# Designing a minibinder against PhoB

A phenylalanine sits in a loop on the surface of PhoB, between a proline and an aspartate. That loop and two neighbouring helices form the site for our 63-residue minibinder. The target is an OmpR-family phosphate regulon response regulator from Sphingobacteriaceae, possibly just one domain of it.

Target sequence: MKRTNILVIEDDHAIRDIVSYVLWSEGYDVLTCDTLEPLEQIAACRPELIVLDEWINAREGTMLCKEIKKIHQLARVPVIILSTASDIEQIALSCKADGFVHKPFDVDVLLAEIKKCLTKNADAISHQ

Starting binder: QSRRERNLELAREFLAAIERDTNVSPEEYEYYIDSFQRLFGLDDEWLEERRARRRRRRRARRR

Every structure here, and every call on whether binding rises, falls or holds, comes from computation rather than measurement. Each candidate is made from, and compared with, the best design so far, which we call the template. Edits are always to the binder.

Candidate 1. Versus the template, the E13R and F40G variant is predicted to be a much weaker binder. In the template, E13 on helix 1 hydrogen-bonds to target Y21, while F40, in the loop after helix 2, rests against target I18, F105 and V107. The variant has no reliable bound structure. Stripping a ring from that greasy patch is a plausible cause, though the charge reversal may contribute. Neither edit stays.

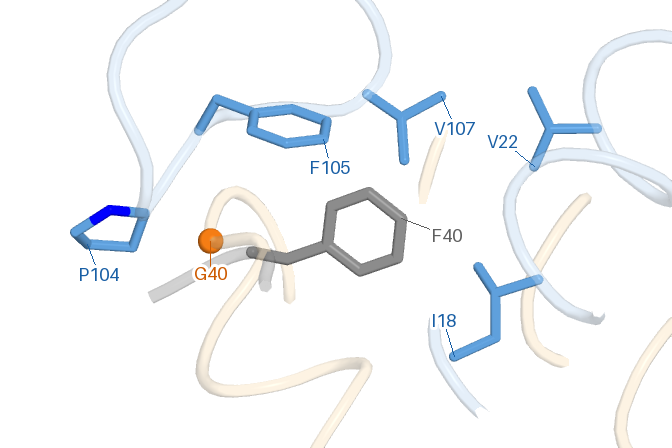
F40G beside target I18, F105 and V107, with the old side chain gray, the new one orange and target residues blue. Throughout, dashed lines are the polar contacts of just the one model drawn; the description keeps to bonds found in a majority of the models.

Candidate 2. The computed verdict on N7A with E28L is that binding worsens. N7 on helix 1 hydrogen-bonds to the backbone of target F105 and V107, whereas alanine only grazes V107. E28 on helix 2 hydrogen-bonds to target H13, which leucine hardly reaches. Binder Y32 picks up a bond to that histidine, but this apparently does not make up for losing the polar side chains. Both edits are dropped.

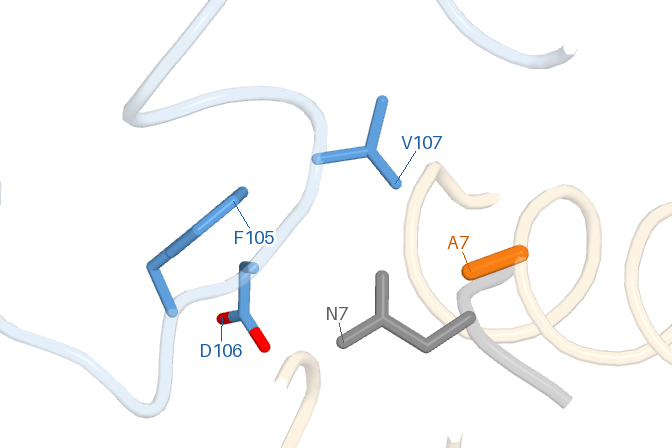
N7A next to target F105, D106 and V107.

Candidate 3. With E13L, F14S and Y32F, the modelled hold on the target is far looser than the template's, and no dependable binding mode emerges. On helix 1, the edits remove E13's bonding partner for target Y21 and the F14 ring that covers target D17, I18 and Y21. On helix 2, Y32 loses the hydroxyl suited to bonding with target D17. The blame cannot be divided, and the template stands.

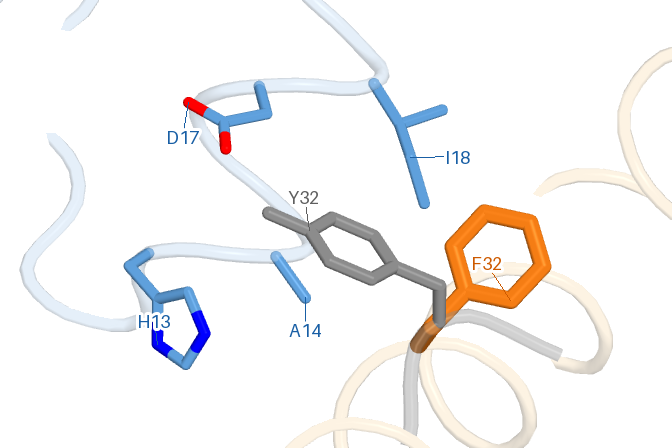
Y32F near target H13, A14, D17 and I18, with the variant laid onto the earlier design's pose.

Candidate 4. Following L10V and G41N, the complex is predicted to be more stable. On helix 1, L10 touches target V107, and the smaller valine touches both V107 and Y21. In the loop, G41 only brushes target P104. Asparagine lies against P104 and F105, bonds backbone to backbone with F105 and hydrogen-bonds to target D106, although binder N7 loses its own bond to F105. Better fit and polar anchoring could both help. This becomes the template.

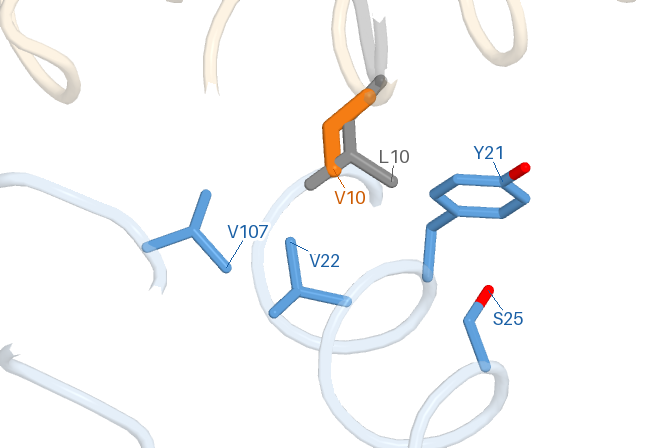
L10V among target Y21, V22, S25 and V107.

Candidate 5. Swap in F36Y and F40E, and the binder is expected to end up far weaker. F36 on helix 2 leans on target I18, and F40 in the loop contacts target I18, V22, F105 and V107. The model cannot place the variant with confidence. A carboxylate is costly to bury among such oily side chains, which makes F40E the likelier culprit. The pair is discarded.

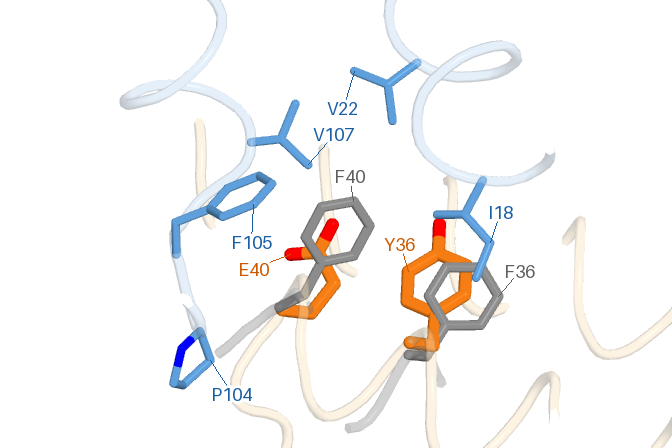
F40E and F36Y near target I18, V22, F105 and V107, with the variant laid onto the earlier design's pose.

Candidate 6. The R3P and D21E form is predicted to grip the target more tightly. At the start of helix 1, proline still touches target D106 but gives up arginine's salt bridge to it. Binder position 21, at the helix's other end, has no lasting contact either way. Binder R6 also loses its salt bridge to target E26, and E13 its bond to target Y21. The contacts do not explain the gain, though proline often suits a helix's first turn. Both edits join the template.

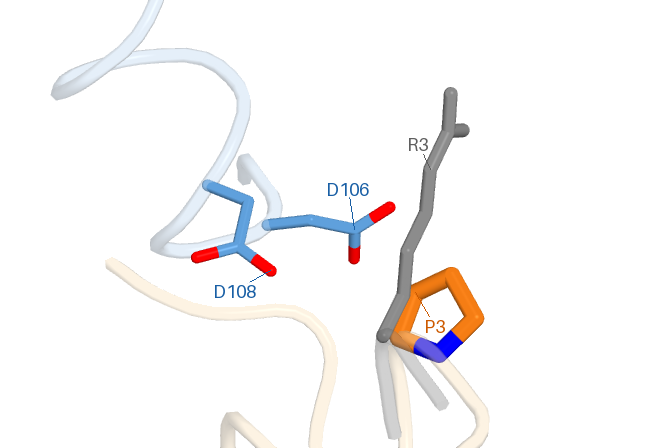
R3P beside target D106 and D108.

Candidate 7. Against the template, the variant with A17R, N23T and W46P is probably the stronger binder. A17 on helix 1 makes no steady contact, but arginine reaches target Y21, and its long side chain is well suited to lying along an aromatic ring. Binder loop positions 23 and 46 stay clear of the target and could act through the fold, so the arginine cannot take sole credit. All three are carried forward.

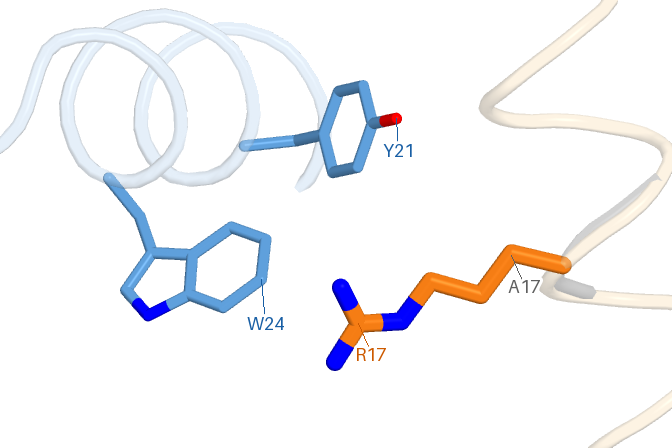
A17R near target Y21 and W24.

Candidate 8. For A16D with S35A, the computed verdict is steady binding. Position 16 on helix 1 has no regular contact before or after. S35 on helix 2 skims target D12, A14, I15 and I18, while alanine settles against A14. The serine hydroxyl seems to contribute little. With no clear gain, the template is unchanged.

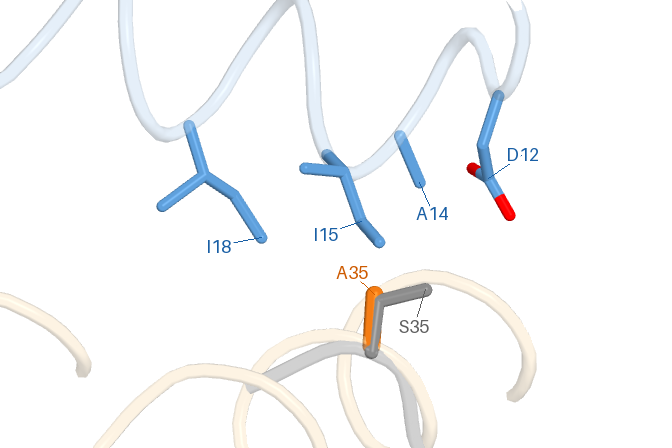
S35A facing target D12, A14, I15 and I18.

Candidate 9. Judged against the template, the hold of the E19D, I33F and R53E variant is predicted to be looser. These positions lie on helices 1, 2 and 3 respectively, and none keeps steady contact with the target in either design. The interface offers no explanation, though the binder's own packing or charge balance might. None is kept.

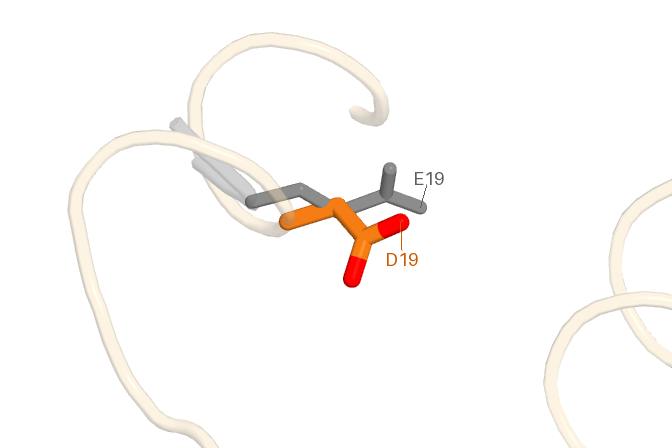
E19D, with no target residue close enough to be drawn.

Candidate 10. After F14M and L39Y, the modelled complex is far less stable, and the binder shifts position. On helix 1, methionine keeps F14's contacts with target D17 and Y21 but loses I18. L39 on helix 2 nestles among target I15, I18, K103 and F105, bonding to the F105 backbone. Tyrosine instead lands on target V22, V107 and L111 and hydrogen-bonds to S25 and E26. These new contacts seem a poor trade for the original seat, and the template stays.

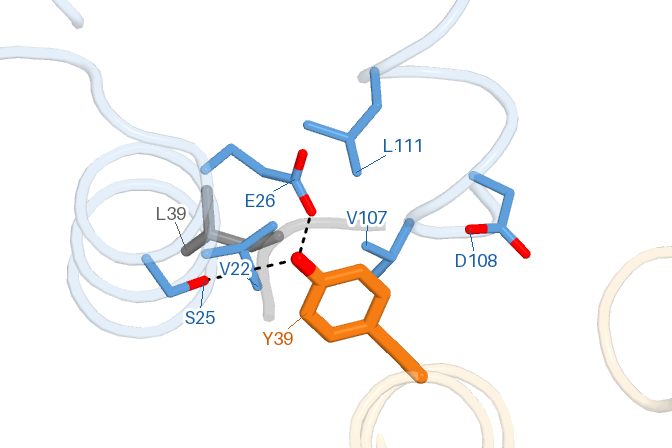
L39Y near target V22, S25, E26, V107 and L111, with the old binder laid onto the new pose.

Candidate 11. Put in F36K, L39R and F40H, and the predicted result is a much weaker binder. The original residues, on helix 2 and the following loop, all touch target I18, and L39 and F40 also meet target F105. No convincing bound structure remains. Charged and polar groups probably cannot replace this hydrophobic cluster, and arginine would also sit near the like charge of target K103. The edits are set aside.

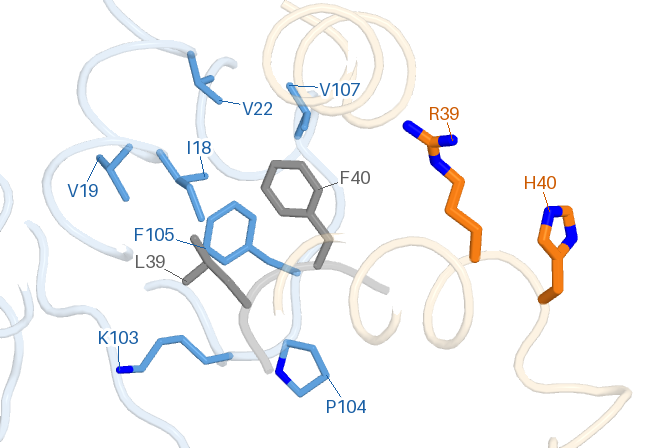
L39R and F40H near target I18, K103, F105 and V107, with the variant laid onto the earlier design's pose.

Candidate 12. The S35A and L47F form is expected to grip about as tightly as the template. On helix 2, alanine again replaces serine's glancing contacts with packing against target A14. Position 47 on helix 3 stays off the interface as either leucine or phenylalanine. Both changes look tolerable, but neither is adopted.

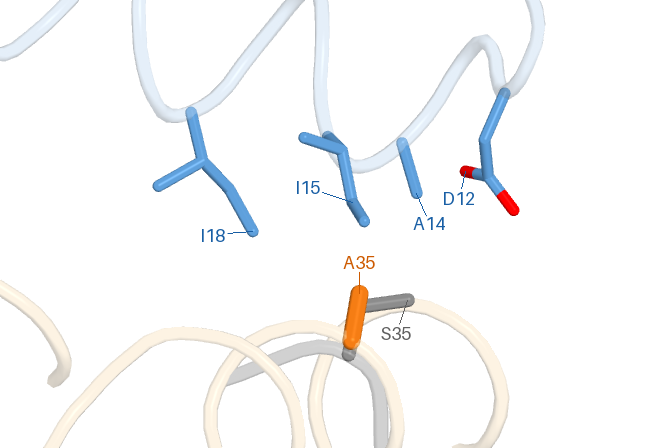
S35A alongside target D12, A14, I15 and I18.

Candidate 13. Next to the template, the Y31R and S35A variant is probably an equally good binder. Y31 on helix 2 hydrogen-bonds to target D12 and lies across D12, H13 and A14, while arginine merely brushes A14. The new alanine touches A14 as before, and binder F40 loses contact with target I18. Since the other S35A candidates are also neutral, the tyrosine appears less important than its contacts suggest. The template remains.

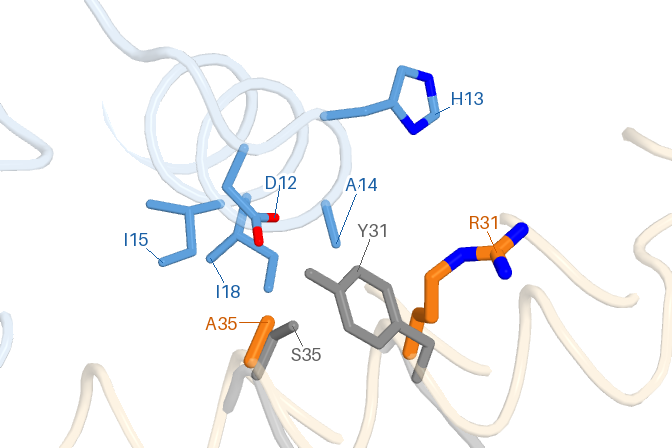
Y31R and S35A by target D12, H13, A14, I15 and I18.

Candidate 14. The predicted verdict for E28R with F36Y is worsened binding. Both sit on helix 2. Arginine still touches target H13 but lacks glutamate's hydrogen bond. Tyrosine keeps the contact with target I18, and adds packing and a bond to the backbone of target A14. Meanwhile, binder L39 loses target I15 and I18, and N41 loses its backbone bond to target F105, which may outweigh the gains. Neither edit is kept, but the milder loss supports suspecting F40E in candidate 5.

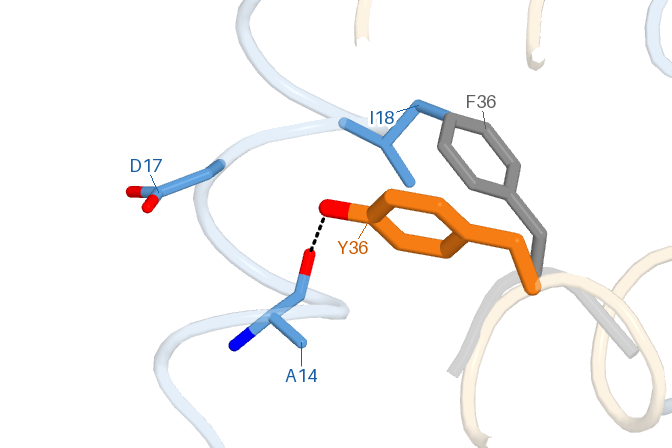
F36Y near target A14, D17 and I18.

Candidate 15. With L39F and N41S, the computed hold is far looser than the template's. At the end of helix 2, phenylalanine keeps leucine's contacts with target I15 and K103 but no longer packs against I18 or F105. In the loop, serine loses asparagine's packing on target P104 and F105 and its bond to D106. Both backbone bonds to F105 survive, suggesting that they are not enough without well-fitting side chains. The pair is dropped.

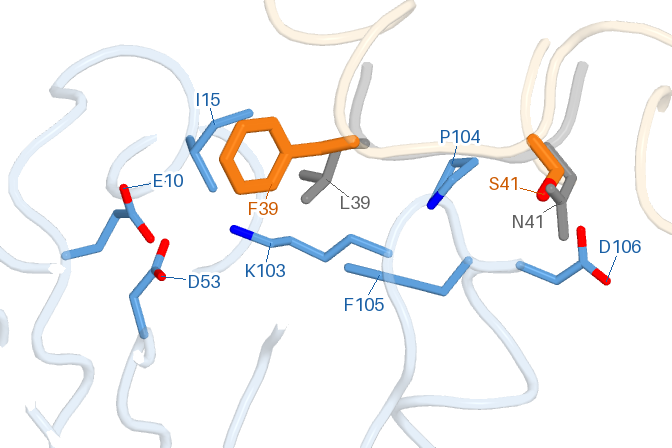
L39F and N41S near target I15, K103, P104, F105 and D106.

Candidate 16. Following F40Y and N41Q, the complex is predicted to be much less stable, with no trustworthy placement of the binder. Both loop edits are chemically modest. One adds a hydroxyl to the ring facing target I18, F105 and V107, and the other lengthens the side chain that bonds to target D106. This stretch seems to demand a precise fit, though either edit could be responsible. The template is retained.

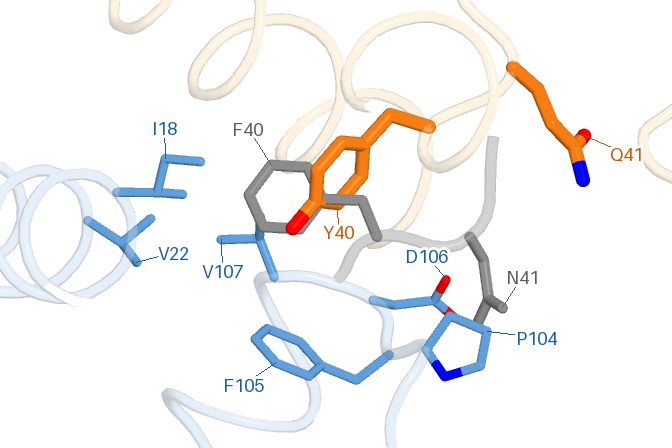
F40Y and N41Q near target I18, P104, F105, D106 and V107, with the variant laid onto the earlier design's pose.

Candidate 17. Swap in L39W and F40W, and the binder is expected to come out weaker. At 39, ending helix 2, tryptophan reaches target T84 but gives up packing against I18 and F105. At 40, in the loop, it keeps phenylalanine's contacts and adds target V19 and V22. Binder N41, however, loses its packing and backbone bond with target F105. The bulky rings seem to be accommodated at their neighbour's expense, and they are not carried forward.

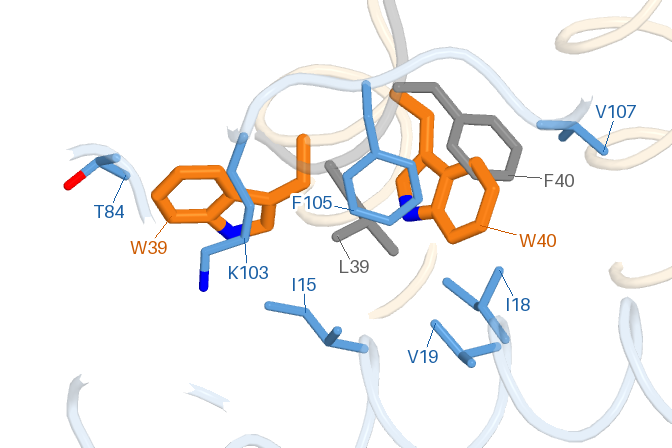
L39W and F40W among target I15, I18, V19, T84, F105 and V107.

Candidate 18. The P3H, R6Y and E13I form is predicted to grip less tightly. All three edits are on helix 1. Histidine keeps proline's contact with target D106 and adds a hydrogen bond to D108. Tyrosine lies against target V107 and D108 but cannot reproduce R6's salt bridge to D108. Position 13 only grazes target Y21 either way, and binder V10 loses target V107. The lost charge pair and packing may account for the decline. The template stays.

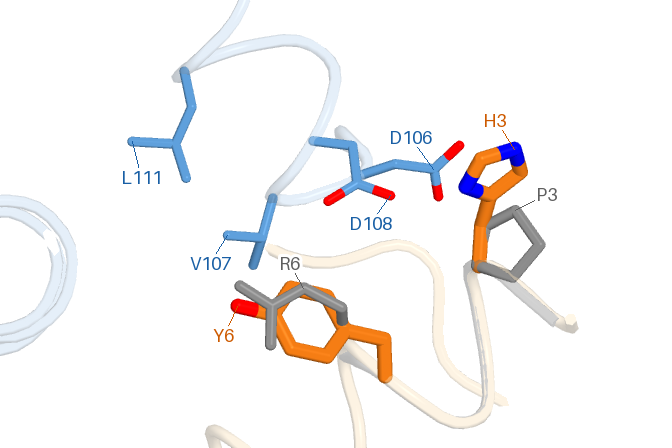
R6Y and P3H near target D106, V107, D108 and L111.

The best design overall is candidate 7, carrying R3P, L10V, A17R, D21E, N23T, G41N and W46P. It is predicted to bind far better than the starting design, and its interface is modelled with confidence.

Final binder: QSPRERNLEVAREFLARIERETTVSPEEYEYYIDSFQRLFNLDDEPLEERRARRRRRRRARRR

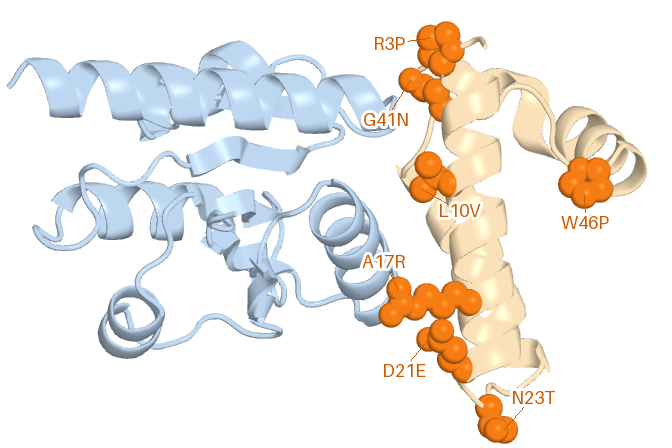
The whole final complex, with the target pale blue, the binder pale orange and side chains that differ from the start as orange spheres.

So what does PhoB want? The predictions favor a close hydrophobic fit over target I15, I18, F105 and V107, supplied by binder F14, F36, L39 and F40. Beside them, they favor asparagine at binder position 41, bonding to the F105 backbone and to D106. Every candidate that changes L39 or F40 fares worse, though each carries more than one edit.

Around that core, the favored designs place binder V10 and R17 against target Y21, and keep polar partners at the edges: binder R6 for target D108, N7 for D106 and the V107 backbone, E28 for H13, and Y32 for D17. Binder position 35 accepts serine or alanine, and position 31 appears to tolerate arginine.

The predictions argue against putting charge into the hydrophobic cluster, shrinking its rings, or crowding it with larger ones. They also caution against treating positions away from the interface as free to change, or assuming that extra contacts mean a better design.